Client: The target is a RimJ/RimL family protein N-acetyltransferase from Arthrobacter.

Target sequence: MLLKAATPEDLGAYLHGGAESLAAVLGVSIPAGWPEYPWLIDFTLKALLKQPGQAEWRMYYFLDPELGVLLGSGGYKGPPKNGTVEIGYEIAPGFRGQGYATAAVRQLVDRAFNTVEVAAVEARTLPHTNASGAVLTKAGFACQGIVPDEQTGQAWLWRKTRPEHDP

Starting minibinder: MSNKDRAISTEEFFEVAREVVAKFEKEEGRPITRKELMNNTGKAFSDEGVYWSINEAIQLTDKYLASQ

Predicted structure:
């Protein structure tokens, strides 16, 4: 699985010319049902146009170079804040349940920890048992419990700290 | 405005959702679906530069629909 950072050019290609234009730019086929949450593409383009230096802390395409296909997308919800980044992702419907989400999460975590200022990676899920929690558990995240949420009063917070060295 | 300055409040979401539903149903002549509501509301927040996570989208959309 290859993680490729989204650029204003490829995001703009999708927003202007749809899946066909994006496929041409990325050199892969775009599966049916992706993106499930298309406003994130629009938001990401606007965020990168405003702050181009944040590209590595925003959206990534999840590609399979052997199959020549986009598997999904995800990434970071902005640059590190107090040593922490938050991640999110989606897998295209036809590729779910095959370990791709876990592989993507592991690569996002590894990529984040290549930056020395990142001490932890976090994710939020709905506050019940679900497939997202199973993926995070497999990727080595620990559920920290319920956190306050202005909309619903709660979400589950998941955290993985930088492994290794102690002082 | 900075990195995820604030969560979308329920009242903020409901105001936008009501506008989205009214516009959609007037233009399309049929009820909006759950997915259409979520995606159109997500676009409206994106147009204002407000980050709207997948989990917030699910929770707030379902809360709105339950209140109708």
């Amino acid at each position: 699985m290859l993680l490729k950072a989204a650029t204003p050019e490829d995001l703009g290609a999708y927003l202007h010319g749809g899946a066909e234009s994006l496929a041409a730019v990325l050199g892969v086929s775009i599966p049916a049902g992706w993106p499930e949450y298309p406003w994130l593409i629009d938001f990401t383009l606007k965020a990168l146009l405003k702050q181009p230096g944040q590209a590595e802390w925003r959206m990534y395409y999840f590609l399979d170079p052997e199959l020549g296909v986009l598997l999904g997308s995800g990434g970071y919800k902005g640059p590190p804040k107090n040593g922490t980044v938050e991640i999110g992702y989606e897998i295209a419907p036809g590729f779910r349940g095959q370990g791709y989400a876990t592989a993507a999460v592991r690569q996002l975590v590894d990529r984040a920890f290549n930056t020395v200022e990142v001490a932890a990676v976090e994710a939020r899920t709905l506050p019940h048992t679900n497939a997202s929690g199973a993926v995070l558990t497999k990727a080595g995240f620990a559920c920290q419990g319920i956190v306050p949420d202005e909309q619903t009063g709660q979400a589950w917070l998941w955290r993985k700290t930088r492994p290794e060295h102690d002082p | 405005m900075s990195n995820k300055d604030r969560a979308i409040s329920t009242e903020e979401f409901f105001e936008v959702a009501r506008e989205v539903v009214a516009k959609f149903e007037k233009e399309e002549g049929r009820p909006i679906t759950r997915k259409e509501l979520m995606n159109n509301t997500g676009k409206a927040f994106s147009d204002e530069g407000v980050y709207w996570s997948i989990n917030e989208a699910i929770q707030l959309t379902d809360k709105y629909l339950a209140s109708q």

Consultant: Every structure and binding outcome here is a computer prediction, not a measurement.

Client: How does the binder mutation K43Y, in helix 2, compare with the start?

Consultant: It is predicted to bind more weakly. K43 rests against the target's D42, near the like-charged K46, while the tyrosine design has no reliable pose. Losing a positive charge beside D42 may outweigh any relief from repulsion. The start remains the incumbent.

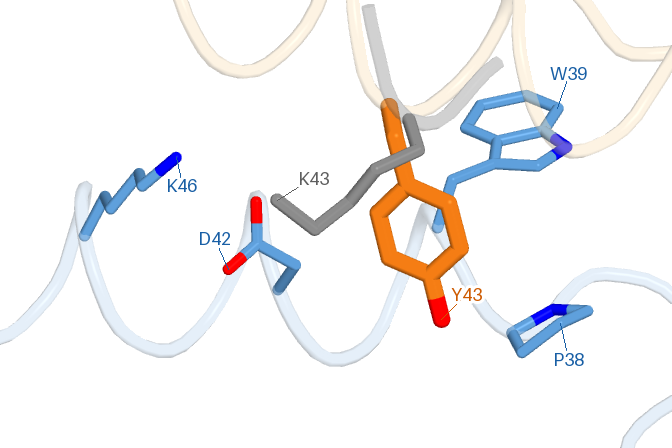
K43Y near target D42 and K46, with the old side chain gray, the new one orange and target residues blue. Only one of the repeated predictions is pictured each time, with dashes for its possible hydrogen bonds; only those that persist from model to model count as bonds in the text.

Client: What about G42A, next door?

Consultant: Predicted binding is far weaker. G42 only grazes the target's W39, and with alanine the binder cannot be placed with confidence. Helix 2 probably passes too close to that ring to fit even a methyl group.

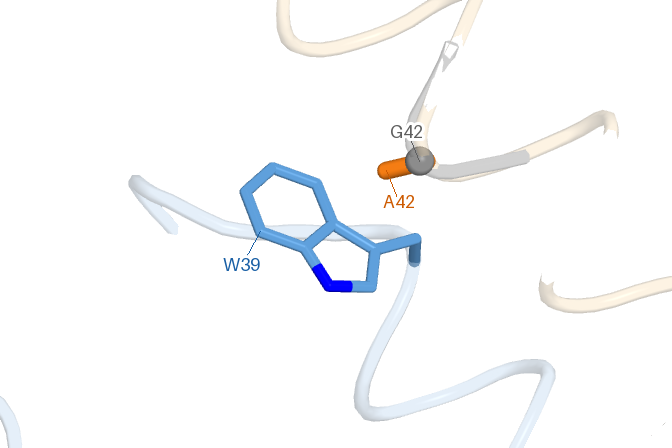
G42A laid onto the earlier design's pose, beside target W39.

Client: And N39D, in the same helix?

Consultant: This design is predicted to bind more tightly and becomes the incumbent. Asparagine lies against target P38 and W39; aspartate keeps only P38. Elsewhere, binder K35 gains a hydrogen bond to the target's E36 backbone, and binder D5 a salt bridge with target K81. The benefit may come indirectly, from a shift in how the binder sits.

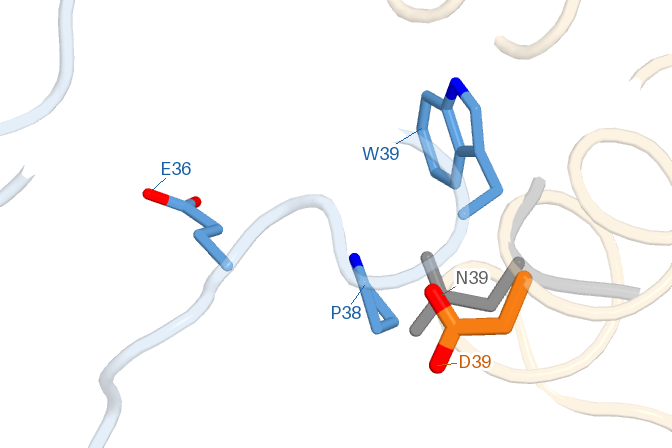
N39D with target E36, P38 and W39.

Client: What does E11Y do in helix 1?

Consultant: It weakens predicted binding. Neither side chain has a steady contact with the target, and binder S46 even gains a backbone hydrogen bond to target K46. The contacts don't explain this result.

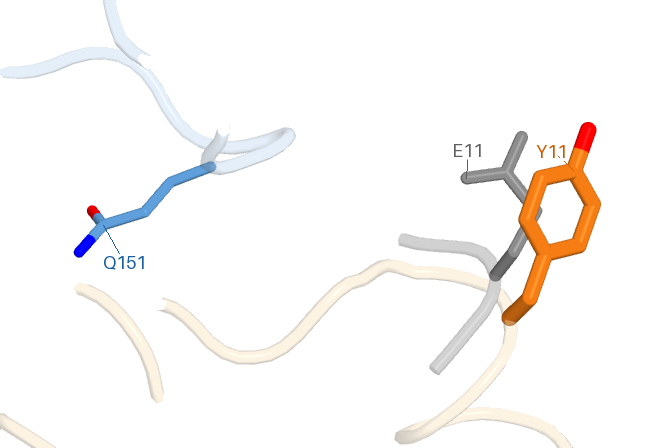
E11Y shown with target Q151.

Client: How does A57M fare in helix 3?

Consultant: It is expected to bind much more weakly. The small alanine sits against the target's W39, and methionine leaves no dependable pose. The longer side chain likely has no room there.

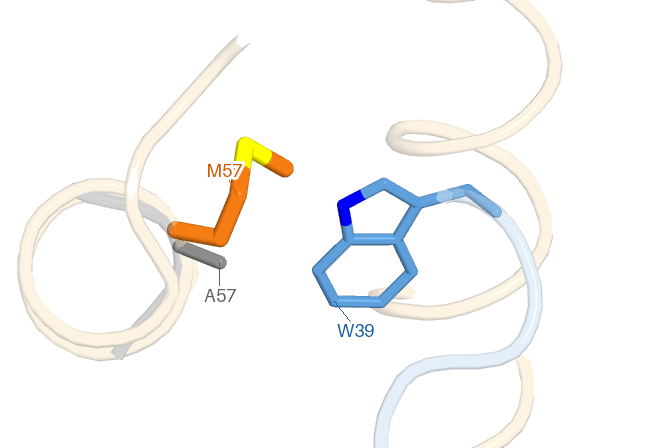
A57M beside target W39.

Client: Back in helix 1, what about T10F?

Consultant: Much weaker binding is predicted. T10 just brushes target Q151 and T152, and the phenylalanine design's placement is uncertain. A bulky ring may crowd that edge of the site.

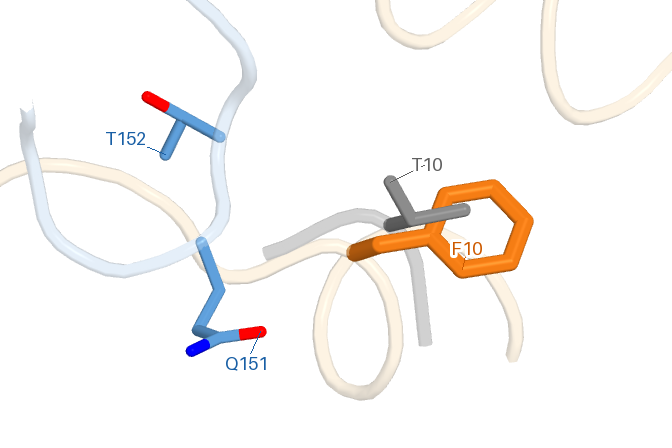
T10F with target Q151 and T152.

Client: And A7L, in the loop before that helix?

Consultant: Predicted binding is about the same. Alanine skims target D149 and E150, whereas leucine settles against Q151, and the salt bridge from binder D5 to target K81 disappears. The gain and loss may cancel, and A7 stays.

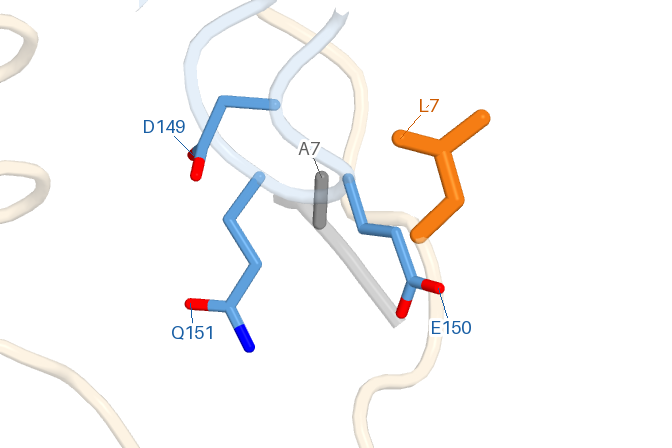
A7L near target D149, E150 and Q151.

Client: What happens with K63Q in helix 3?

Consultant: The predicted affinity is essentially unchanged, so the incumbent stands. Both residues make only glancing contact with target T152, suggesting that this charge matters little.

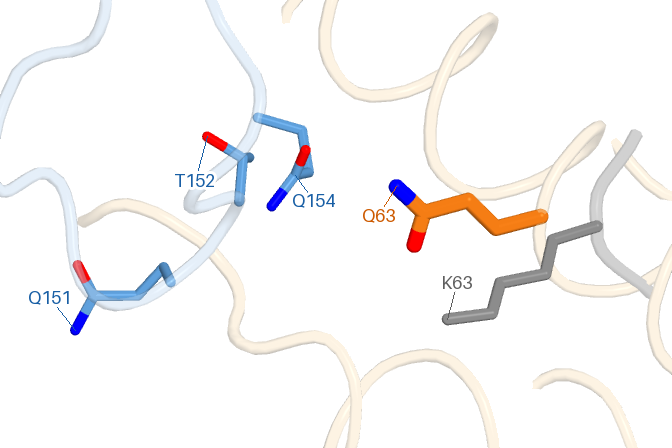
K63Q with target Q151, T152 and Q154.

Client: How about I58V, in the same helix?

Consultant: That design is predicted to bind far more weakly. I58 leans on the target's L126, and valine yields no trustworthy pose. The shorter side chain may weaken that hydrophobic contact or the binder's own packing.

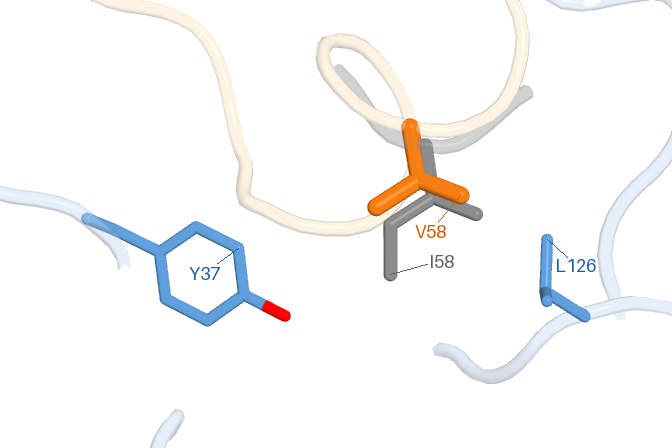
I58V near target Y37 and L126.

Client: What does S9D/I54F give?

Consultant: A large drop in predicted binding. Binder S9, in a loop, touches target Q151, and I54, in helix 3, nestles against target Y37 and L40. The new design cannot be positioned reliably. Aspartate might be repelled by the target's D149 and E150, or phenylalanine might be too big, but their effects can't be separated.

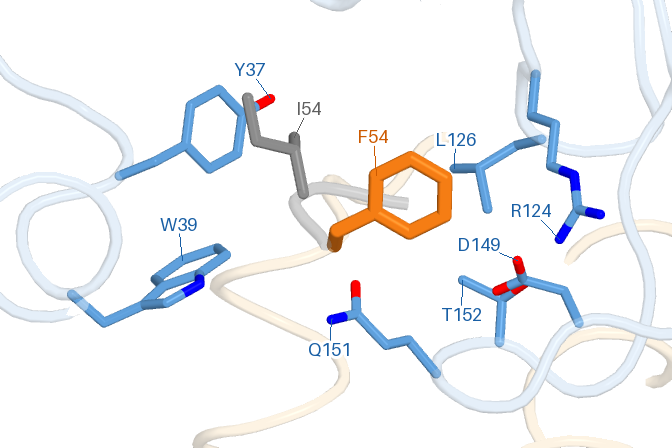
I54F with target residues including Y37, W39 and L126.

Client: And Q59H, in helix 3?

Consultant: It is modelled as binding more weakly. In the incumbent, Q59 contacts target L126 and Q154 and hydrogen-bonds to the Q154 backbone. Histidine instead touches T152 and bonds to the Q151 backbone. Although binder N55 picks up contact with target L126, the new arrangement seems a poor exchange for glutamine's flexible reach.

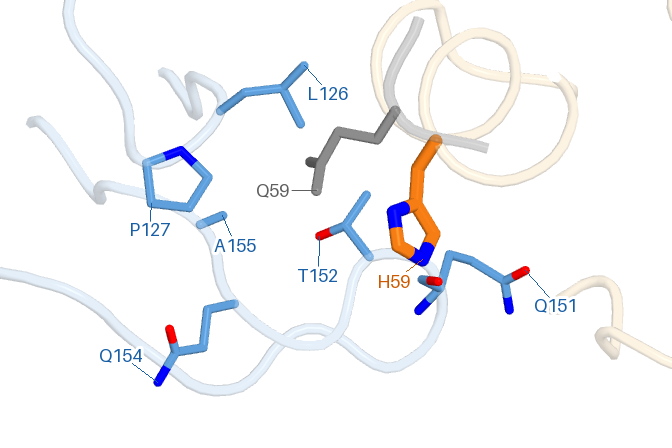
Q59H among target L126, Q151, T152 and Q154.

Client: What about the combination K43Y/Q59T?

Consultant: The pair is predicted to bind more weakly. Y43 spreads over target P38, W39 and D42, where lysine lay against just D42. T59 touches target T152 but gives up L126 and Q154, including the backbone bond. K43Y alone is unfavorable in the starting design, so threonine's share is unclear.

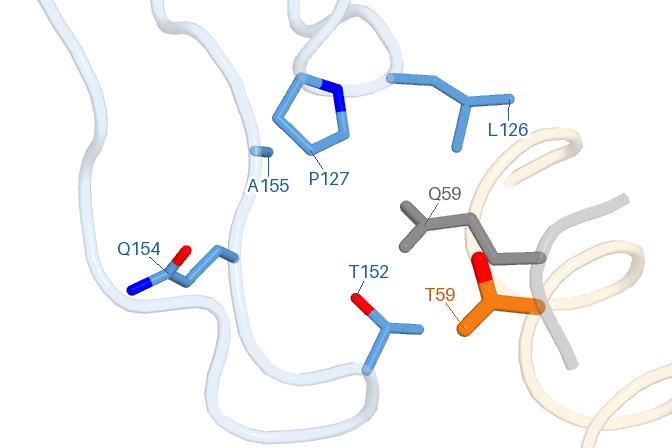
Q59T with target L126, T152 and Q154.

Client: How does N55L/E56R do, in helix 3?

Consultant: It is predicted to bind far more tightly, and both mutations join N39D in the incumbent. N55 only skirts target T125, L126, Q154 and A155, while leucine lies firmly against R124, T125 and L126. E56 has no steady partner, while arginine reaches target Q151 and T152.

Binder S46 and Q59 gain hydrogen bonds to target K46 and T152 respectively, though the binder's D5 salt bridge and I58 packing are lost. Leucine plausibly buries more nonpolar surface, and arginine may suit the target's nearby acidic residues, but this design alone can't divide the credit.

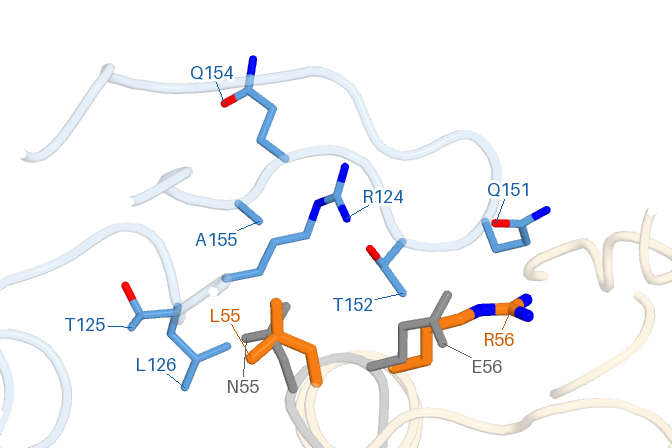
N55L/E56R with target R124, T125, L126, Q151 and T152.

Client: From there, what does L55T do?

Consultant: Predicted binding falls sharply. Threonine keeps target L126 but loses R124 and T125. Binder I58 regains its contact with L126, while binder Q59 loses its bond to target T152. Since R56 is still present, position 55 matters in its own right, probably favoring a larger nonpolar side chain than threonine or asparagine offers.

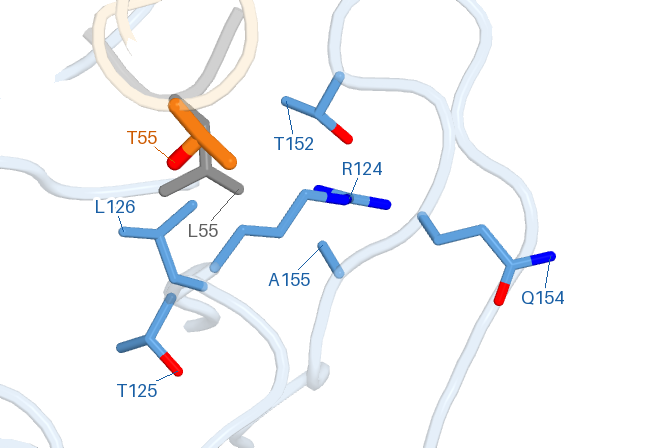
L55T beside target R124, T125 and L126.

Client: And L55I/Q59K?

Consultant: This design is expected to bind much more weakly. Isoleucine touches the same target residues as leucine. Lysine keeps target L126, T152 and the Q154 backbone bond, but not the hydrogen bond to T152. Binder W52 also loses its backbone bond to target W39. Isoleucine's different branching or lysine's charge could disturb the fit; neither is isolated.

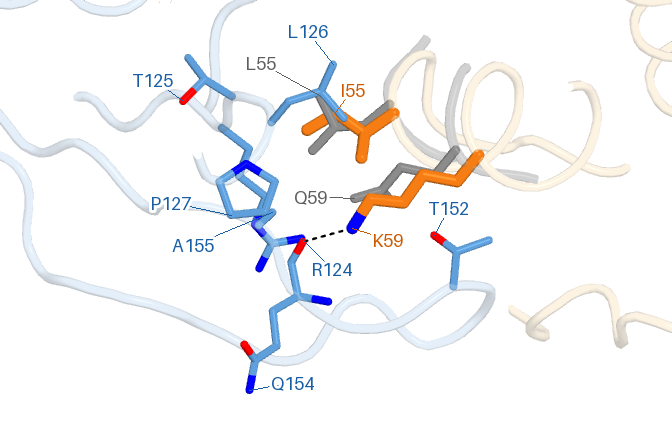
L55I/Q59K with target R124, T125, L126, T152 and Q154.

Client: What about I58T?

Consultant: Weaker binding is predicted. In this incumbent, I58 only brushes target Y37 and L126, and threonine retains just the light touch on L126. Together with valine's result, that suggests isoleucine's nonpolar bulk is useful, perhaps partly within the binder.

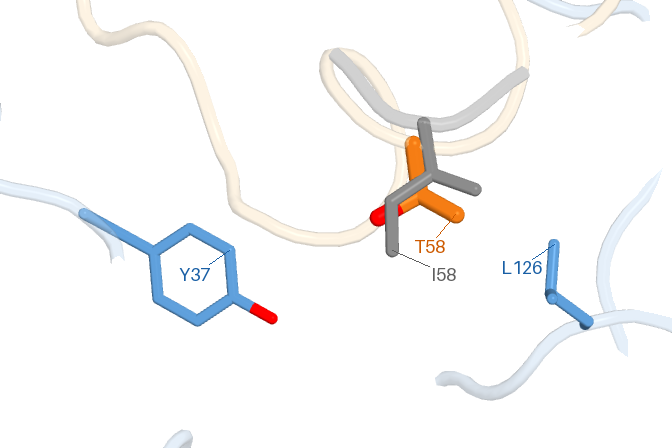
I58T near target Y37 and L126.

Client: How does I54P fare?

Consultant: It is predicted to bind more tightly and is carried into the incumbent. Proline keeps isoleucine's contacts with target Y37 and L40, and binder S46 gains a hydrogen bond to the target's W39 backbone. Proline often disrupts helices, but this position lies at the start of helix 3, where its compact, rigid ring may steady the backbone.

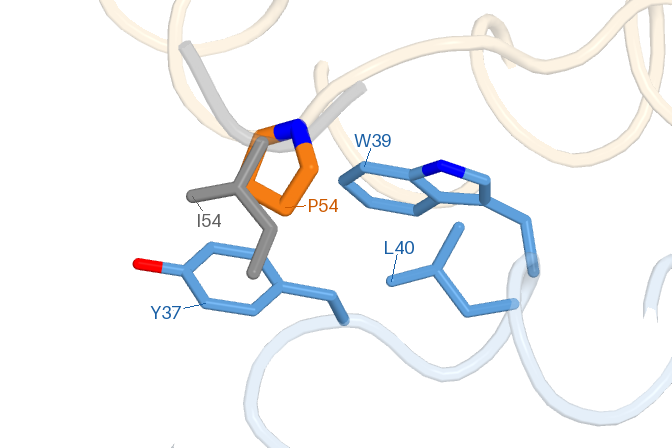
I54P with target Y37, W39 and L40.

Client: And Y51T/R56E?

Consultant: The prediction is far weaker binding. Binder Y51, in the loop before helix 3, spans target L40, F43 and K77; threonine reaches only F43. R56 lies along target Q151 and T152 and bonds to the Q151 backbone, whereas glutamate sits near the like charges of D149 and E150.

Binder S46 and W52 lose their hydrogen bonds to target W39, although binder L60 gains contact with target Q151. Lost aromatic packing and charge repulsion may both contribute.

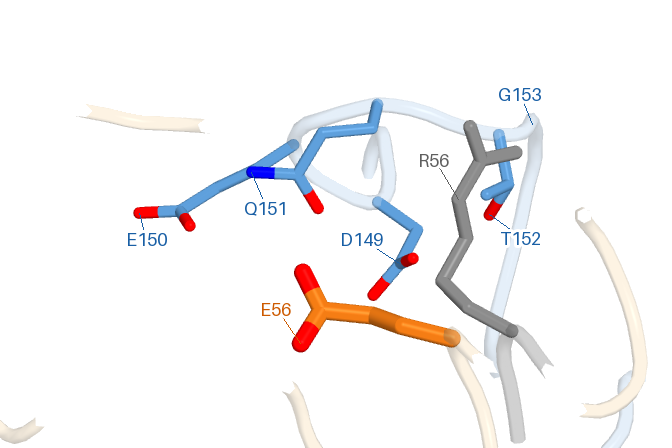
R56E near target D149, E150, Q151 and T152.

Client: Which design ranks highest overall?

Consultant: The one carrying N39D/I54P/N55L/E56R. It is predicted to bind far more tightly than the start, with a confidently modelled interface.

Its sequence: MSNKDRAISTEEFFEVAREVVAKFEKEEGRPITRKELMDNTGKAFSDEGVYWSPLRAIQLTDKYLASQ

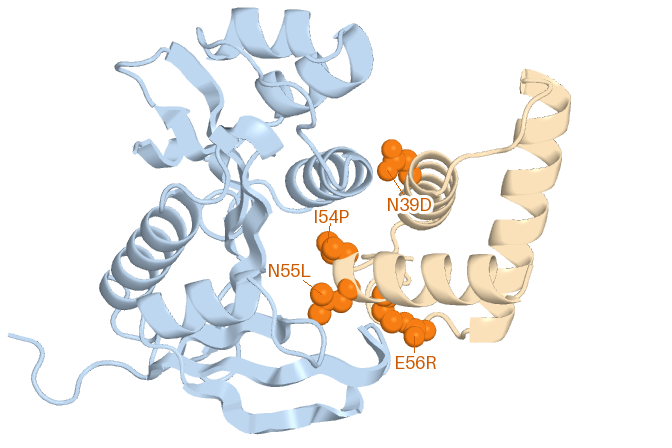
The whole final complex, with the target pale blue, the binder pale orange and the side chains of N39D/I54P/N55L/E56R as orange spheres.

Client: So what does this target want from a binder?

Consultant: The predictions favor a close fit around the target's Y37, W39, L40 and F43. The binder covers them with M38, the aromatic Y51 and W52, and a compact proline at 54, while keeping G42 and A57 small. Polar contacts border that patch: binder D39 rests on target P38, S46 hydrogen-bonds along the same target helix, and D47 pairs with target K46.

Across the site, they favor leucine at binder position 55 against target R124 to L126, isoleucine at 58, and glutamine at 59 to reach the target's Q154 backbone. Arginine at 56 appears to suit the target's Q151 and its acidic neighbors, though that position only changes alongside another.

They disfavor added bulk at binder positions 10, 42 and 57, smaller side chains at 55 and 58, histidine at 59, and tyrosine at 11 or 43. On the evidence of a paired change, it is also prudent to avoid shrinking Y51 or putting a negative charge at 56.